Engineer: What surface does this nanobody cover on its target, a DUF6984 domain-containing protein from Bacteroidota?

The target sequence is: MAERREVREEELVLVKHLIQLGGENPSDFELPMMVDDYENAVMGSINFTEPEKSPYKGDIVQVVYRDVDRVPVVITLTKNENNEILDMDFWKKDFSKLQQYPKPEDVQIFNNNGLV

The starting nanobody is: QVQLVESGGGLVQAGDSLRLSCAASGRTDGVLGYGWFRQAPGKERERVASISYLFRSIDYADSVKGRFTISRDNAKRTLYLQMNTLKPEDTAVYYCAAVERNDKWYWGQGTQVTVSS

In silico complex, binder last:
Amino acid sequence: MAERREVREEELVLVKHLIQLGGENPSDFELPMMVDDYENAVMGSINFTEPEKSPYKGDIVQVVYRDVDRVPVVITLTKNENNEILDMDFWKKDFSKLQQYPKPEDVQIFNNNGLV
Amino acid sequence: QVQLVESGGGLVQAGDSLRLSCAASGRTDGVLGYGWFRQAPGKERERVASISYLFRSIDYADSVKGRFTISRDNAKRTLYLQMNTLKPEDTAVYYCAAVERNDKWYWGQGTQVTVSS
């Protein structure tokens, strides 16, 4: 199922940036140094905190960027009811493999009412 | 848990058409998209066509645009791939996939399509 590994620097940098974009302070969160990505993960999603530890509370922020193949990717950062970072979910429009991980400057706030 | 069963594959001649079906069962309320993928011998699995509910969009690989059409029958919970003007290069095992949050993928066992010249 999931295989635990050390968090990558690019993932940690992105999470901290997303917390700030969501109007919160990264120093208010204790980010785990180990993450799960699913064995068949294609689009780059990772899990920071096990869902059974505490239930999902809400989204901190949703952002969007274009991969190098120009396909949009929506990224959602979430938290649980203990206010721990839960997961960072990547959703690429056409389900193709993520080609390049985004830098903080590449992402911008995603407005859900723009899905239509 | 989503369970997927493909059908409709077979041996055909170049220029022929085939329609693949993918029956979905189980808990589908978490599914955010469906797709058809294929894998030819010695090649990596590739996306053929996809439906994304988040983006409300349908996408095709360049190699099949204008020839293949993905569709869905909600009442039957069945995904289709209409494949027209088949070419030998389309020979592959075709897989149906369902995708949920956090890169959670469910796959069928595949159906073989063989296109002879």
């Amino acid at each position: 199922m999931a295989e635990r590994r050390e968090v990558r620097e690019e993932e940690l940098v992105l999470v901290k940036h997303l917390i700030q974009l969501g109007g919160e302070n990264p120093s208010d969160f204790e980010l785990p140094m180990m993450v799960d990505d699913y064995e068949n993960a294609v689009m780059g999603s990772i899990n920071f905190t096990e869902p059974e530890k505490s239930p999902y509370k809400g989204d901190i922020v949703q952002v969007v960027y274009r991969d190098v193949d120009r396909v949009p990717v929506v990224i959602t950062l979430t938290k649980n009811e203990n206010n721990e970072i839960l997961d960072m979910d990547f959703w690429k429009k056409d389900f193709s493999k993520l080609q390049q991980y985004p830098k903080p400057e590449d992402v911008q706030i995603f407005n859900n009412n723009g899905l239509v | 848990q989503v369970q997927l069963v493909e059908s409709g594959g077979g041996l055909v001649q170049a220029g022929d058409s085939l329609r693949l079906s993918c029956a979905a069962s189980g808990r589908t309320d978490g599914v955010l998209g469906y797709g058809w993928f294929r894998q030819a011998p010695g090649k990596e699995r590739e996306r053929v066509a996809s439906i994304s509910y988040l983006f409300r969009s349908i996408d095709y690989a360049d190699s099949v645009k204008g020839r293949f059409t993905i569709s869905r029958d909600n009442a039957k919970r069945t995904l289709y791939l209409q494949m027209n003007t088949l070419k030998p290069e389309d020979t592959a095992v075709y897989y149906c996939a369902a995708v949920e949050r956090n890169d959670k993928w469910y796959w069928g066992q595949g159906t073989q399509v063989t296109v002879s010249s």

Analyst: It covers a patch of strands and their neighbouring loops. The target offers nonpolar surface at V74, W91 and F95, an acidic pair at D87 and D89, adjacent charges at K93 and D94, and a loop from A41 to S45 with accessible backbone. Numbering is sequential along each chain, without an antibody scheme. The structures and every change in binding are computed predictions, unconfirmed by measurement.

Engineer: With the starting design as the baseline, what does R101N in CDR3 do?

Analyst: It is predicted to be severely damaging. The binder's R101 forms salt bridges with the target's D87 and D89. Asparagine is shorter and neutral, so it probably cannot satisfy that acidic pair, and the variant has no reliable binding pose. R101 stays.

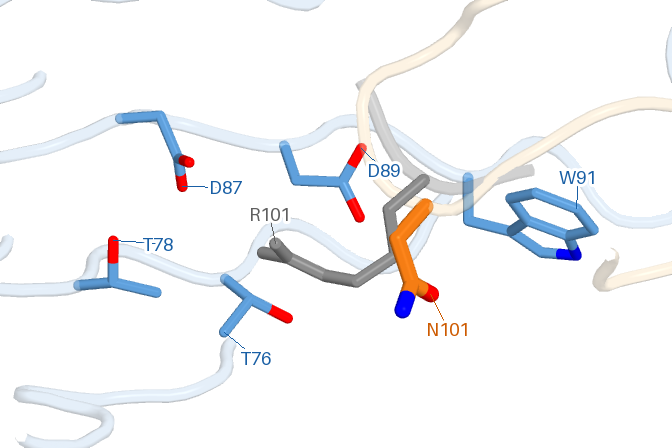
R101N laid onto the earlier design's pose near target T78, D87, D89 and W91, with the old side chain gray, the new one orange and target residues blue. These views use one predicted model apiece and draw its polar contacts as dashes; the description keeps to bonds found in a majority of the models.

Engineer: How does S57D in CDR2 fare?

Analyst: This substitution is predicted to be damaging. Serine only grazes the target's K93, while aspartate rests against it and forms a salt bridge. However, the binder's D59 loses its own bridge to K93, R101 loses its bridge to target D89, and S52 leaves target F95. The new pairing may come at the expense of existing ones, and it is not kept.

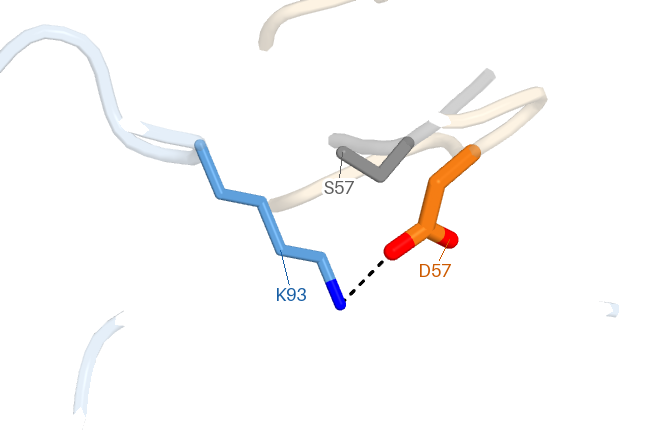
S57D beside target K93.

Engineer: What about F55Y, in the same loop?

Analyst: Tyrosine is predicted to be highly damaging here. F55 lies against the target's P72, V74, W91 and K93, and the variant cannot be placed with confidence. The added hydroxyl may be hard to accommodate among those residues. The baseline is unchanged.

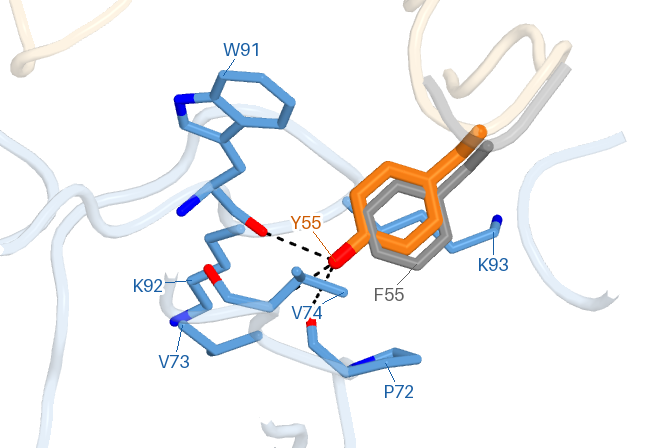
F55Y among target P72, V74, W91 and K93.

Engineer: And L54Q, next door?

Analyst: It is predicted to be damaging, so leucine remains. L54 covers the target's V74 and W91. Glutamine would bring a polar amide to that nonpolar surface, a plausible cost, although its pose is too uncertain to describe new contacts.

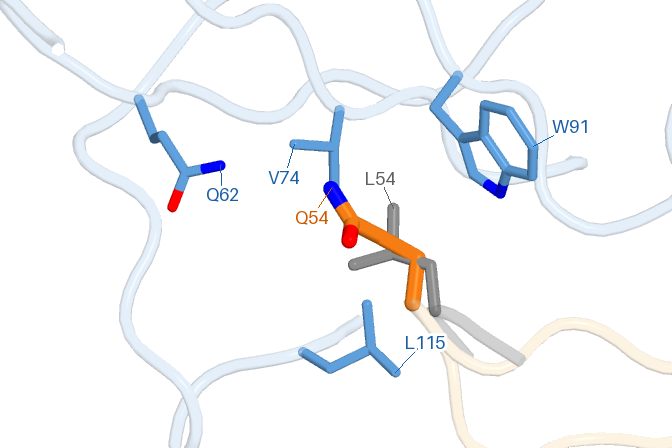
L54Q with target Q62, V74, W91 and L115.

Engineer: What happens with L32V in CDR1?

Analyst: The variant is predicted to be damaging and is set aside. L32 leans on the target's W91, and no dependable pose emerges with valine. Both side chains are hydrophobic, so the shorter one may simply lack the reach.

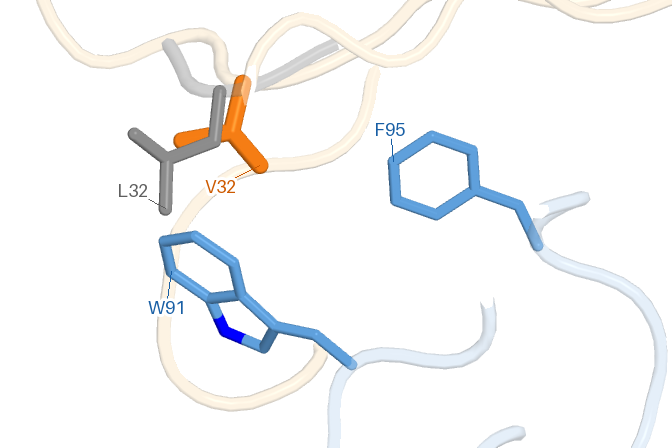
L32V near target W91 and F95.

Engineer: How about V99I in CDR3?

Analyst: That is predicted to be advantageous, and it enters the baseline. Valine and isoleucine both sit against the target's W91 and F95, so the contact partners alone do not explain the gain. The extra carbon may fill the space beside those rings more completely.

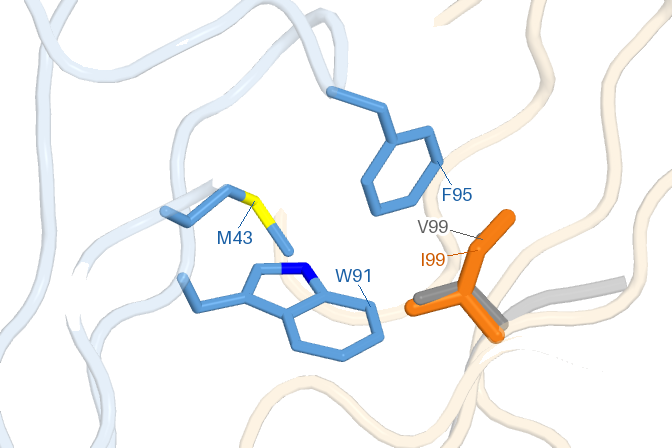
V99I with target M43, W91 and F95.

Engineer: With I99 in place, what does N102L do?

Analyst: Leucine is predicted to be advantageous at this CDR3 position. Asparagine touches the target's D87 and hydrogen bonds to it. Leucine gives up that bond but nestles against target Y38, S45, D87 and D89, preserving the backbone hydrogen bond to D89. The binder's D103 also gains a hydrogen bond to target S45. Broader packing seems to outweigh the lost polar contact, and the baseline now carries I99 and L102.

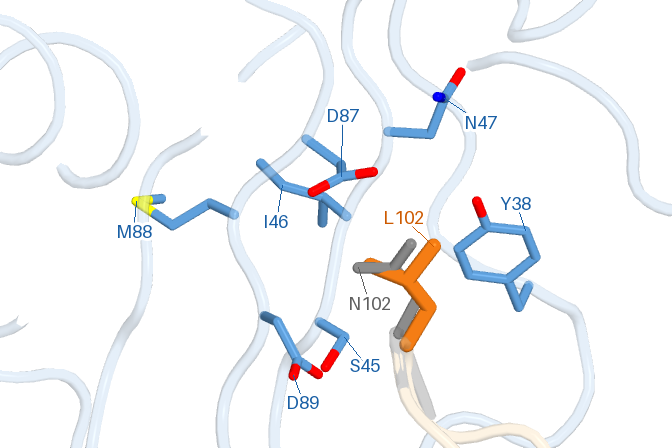
N102L among target Y38, S45, D87 and D89.

Engineer: And L102F at that same position?

Analyst: It is predicted to be damaging. Phenylalanine meets the target's Y56, L86 and D87, abandoning leucine's contacts with Y38, S45 and D89, including the backbone bond. The binder's R101 trades its bridge to D87 for one to the target's D59 and a hydrogen bond to target Y56. The binder's D103 lets go of target M43 and touches Y38. The bulky ring appears to rearrange CDR3, so L102 is retained.

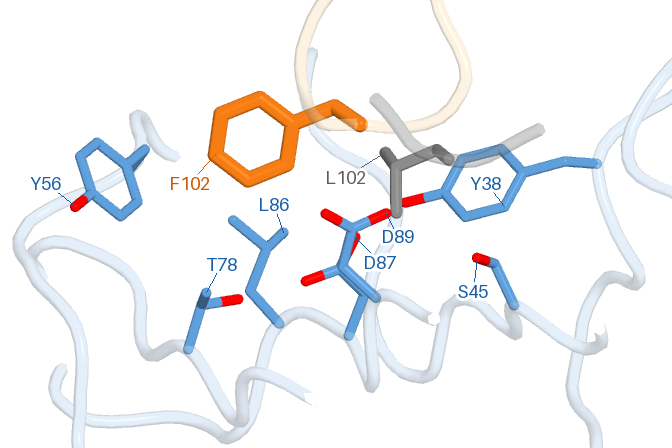
L102F with target Y38, S45, Y56, L86, D87 and D89.

Engineer: What does D59K do in the binder's CDR2?

Analyst: This charge reversal is predicted to be strongly damaging. The binder's D59 lies against target K93 and D94 and forms a salt bridge with K93. Lysine would replace that attraction with likely repulsion, and the variant has no trustworthy pose. Aspartate stays.

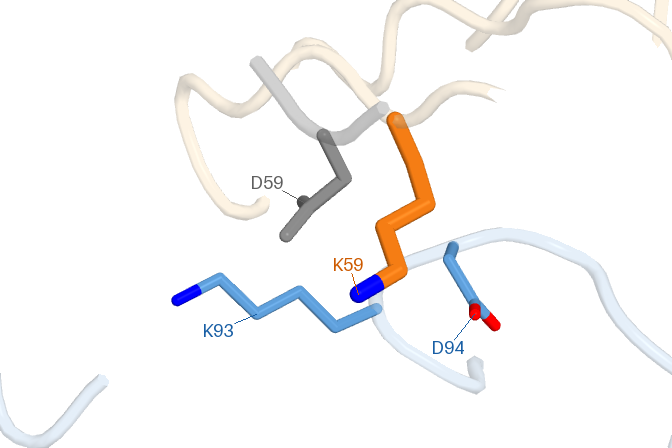
D59K beside target K93 and D94.

Engineer: How does E100R in CDR3 compare with the baseline?

Analyst: It is predicted to be very damaging and is dropped. Glutamate only brushes the target's W91, and arginine makes no consistent contact. Elsewhere, the binder's K104 gains contact with target Y38, but R47 loses its hydrogen bond to the target's D94 backbone, and S52 loses its hold on target W91 and F95. The effect seems indirect, perhaps through loop shape or charge, since the local contacts do not account for it.

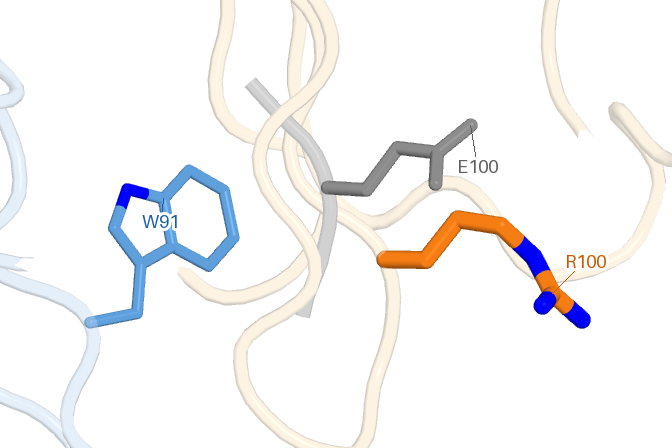
E100R near target W91.

Engineer: What about D59T in the binder?

Analyst: Threonine is predicted to be damaging. It still touches target D94 but loses both the packing and the salt bridge with K93, while the binder's D103 loses a hydrogen bond to target S45. Together with D59K, this suggests that the negative charge matters: removing it costs something, and reversing it costs more. D59 is kept.

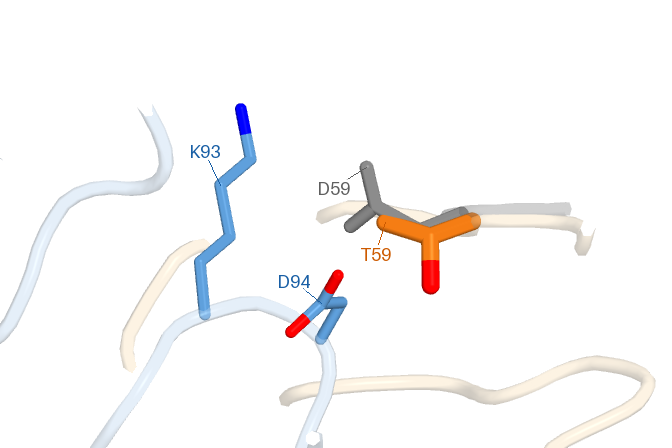
D59T beside target K93 and D94.

Engineer: And S57R?

Analyst: That variant is predicted to be severely damaging. Serine's glancing contact with target K93 gives way to a complex that cannot be modelled confidently. Arginine may repel the lysine, but aspartate also fares poorly here, so the position may prefer a small, neutral residue. Serine remains.

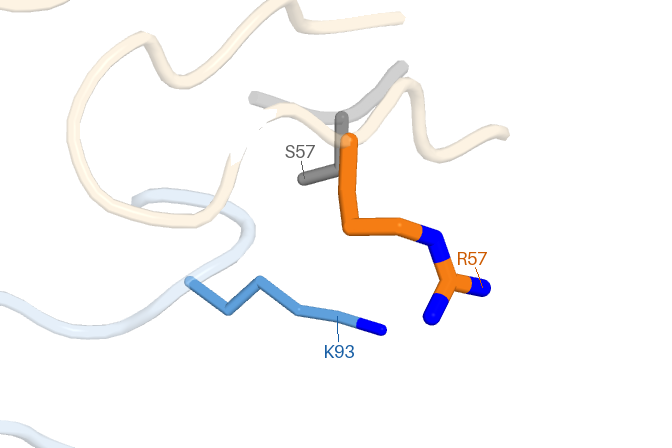
S57R beside target K93.

Engineer: What is the effect of D103S in CDR3?

Analyst: The substitution is predicted to be damaging. Aspartate tucks against the target's A41, V42, M43 and S45, hydrogen bonding to the backbone of V42, M43, G44 and S45 and to the S45 side chain. Serine keeps only the last of these, instead touching target Y38 and bonding to D89 through both its side chain and its backbone. The binder's L102 also loses contact with target S45, and W105 with target V42, although L54 reaches target F110. A carboxylate can accept hydrogen bonds from several backbone amides at once, a role that a single hydroxyl probably cannot fill. The baseline keeps D103.

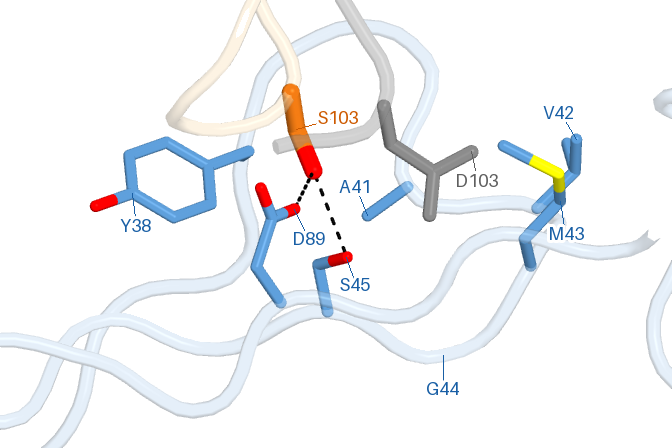
D103S with target Y38, D89 and the loop from A41 to S45.

Engineer: What does F55Y do now that the baseline carries I99 and L102?

Analyst: It is again predicted to be damaging, though less steeply. Tyrosine hydrogen bonds to the target's backbone at P72, V74 and W91. It keeps phenylalanine's contacts with P72, V74 and K93 and adds L115, but no longer packs against W91. The new bonds may not repay that loss and the cost of taking a hydroxyl out of water. F55 stays.

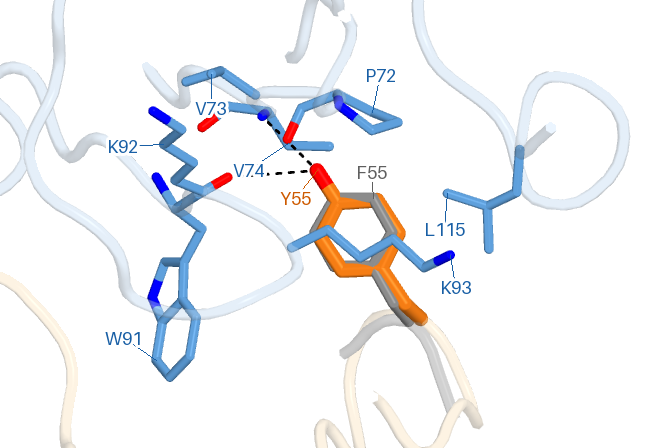
F55Y among target P72, V74, W91, K93 and L115.

Engineer: What about L102I?

Analyst: Isoleucine is predicted to be damaging. It preserves leucine's contacts with target Y38, D87 and D89, including the backbone hydrogen bond, but no longer meets S45. The two residues are the same size, so branching closer to the backbone probably gives a poorer fit. Together with L102F, this suggests that shape matters here as well as hydrophobicity. Leucine is retained.

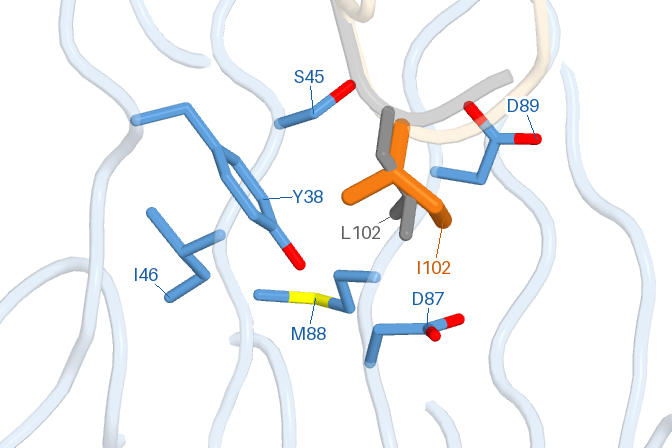
L102I with target Y38, S45, D87 and D89.

Engineer: How does S52N in CDR2 fare?

Analyst: This variant is predicted to be advantageous. Serine hydrogen bonds to the target's W91 and rests against F95. Asparagine keeps both interactions, adds packing against W91 and K93, and hydrogen bonds to the target's backbone at K92 and K93. Its longer side chain, with an amide that can both donate and accept, seems to reach partners that serine cannot. N52 joins the baseline.

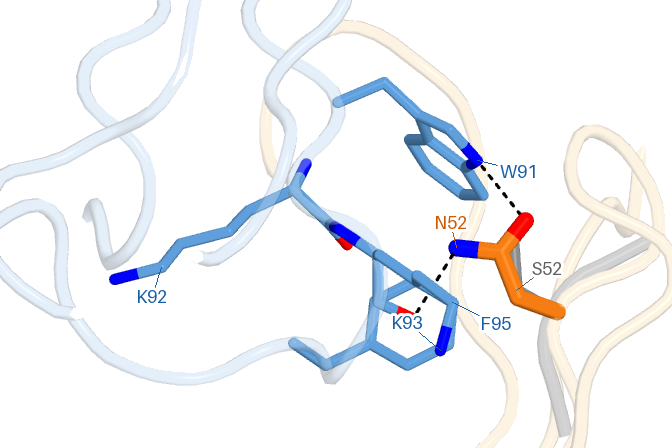
S52N among target W91, K92, K93 and F95.

Engineer: Which design is the best overall?

Analyst: It is the one combining S52N, V99I and N102L. Together these are predicted to be highly advantageous over the start, and the interface is modelled with confidence.

Its sequence is: QVQLVESGGGLVQAGDSLRLSCAASGRTDGVLGYGWFRQAPGKERERVASINYLFRSIDYADSVKGRFTISRDNAKRTLYLQMNTLKPEDTAVYYCAAIERLDKWYWGQGTQVTVSS

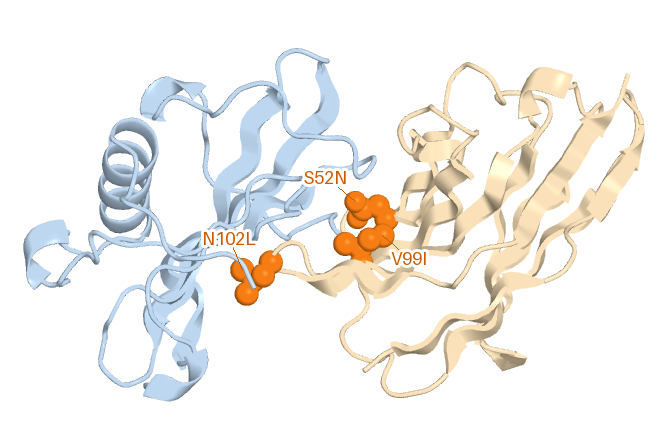
The whole final complex, with the target pale blue, the binder pale orange and the side chains from S52N, V99I and N102L as orange spheres.

Engineer: What does this target want from a binder?

Analyst: The predictions favor a close hydrophobic fit around the target's W91, supplied by the binder's L32, L54, F55 and I99 and extending onto target V74 and F95. Leucine also suits position 102, where it lies against target Y38 and S45. Around this packing, they favor polar side chains that reach the target's backbone: asparagine at 52 for K92 and K93, and aspartate at 103 for the loop from V42 to S45. Complementary charges complete the interface, with the binder's R101 facing target D87 and D89 and the binder's D59 facing target K93. The binder's framework R47 pairs with target D94, and its W105 covers target V42 and F95, though no variant tests either position.

The predictions argue against removing or reversing the charges at 59, 101 and 103, adding polar groups at 54 or 55, shortening residue 32, and placing a ring or an early branch at 102. They also disfavor a charge at 57 or arginine at 100, even though the original residues there hardly meet the target. A new salt bridge or hydrogen bond looks most promising when it leaves the existing contacts intact.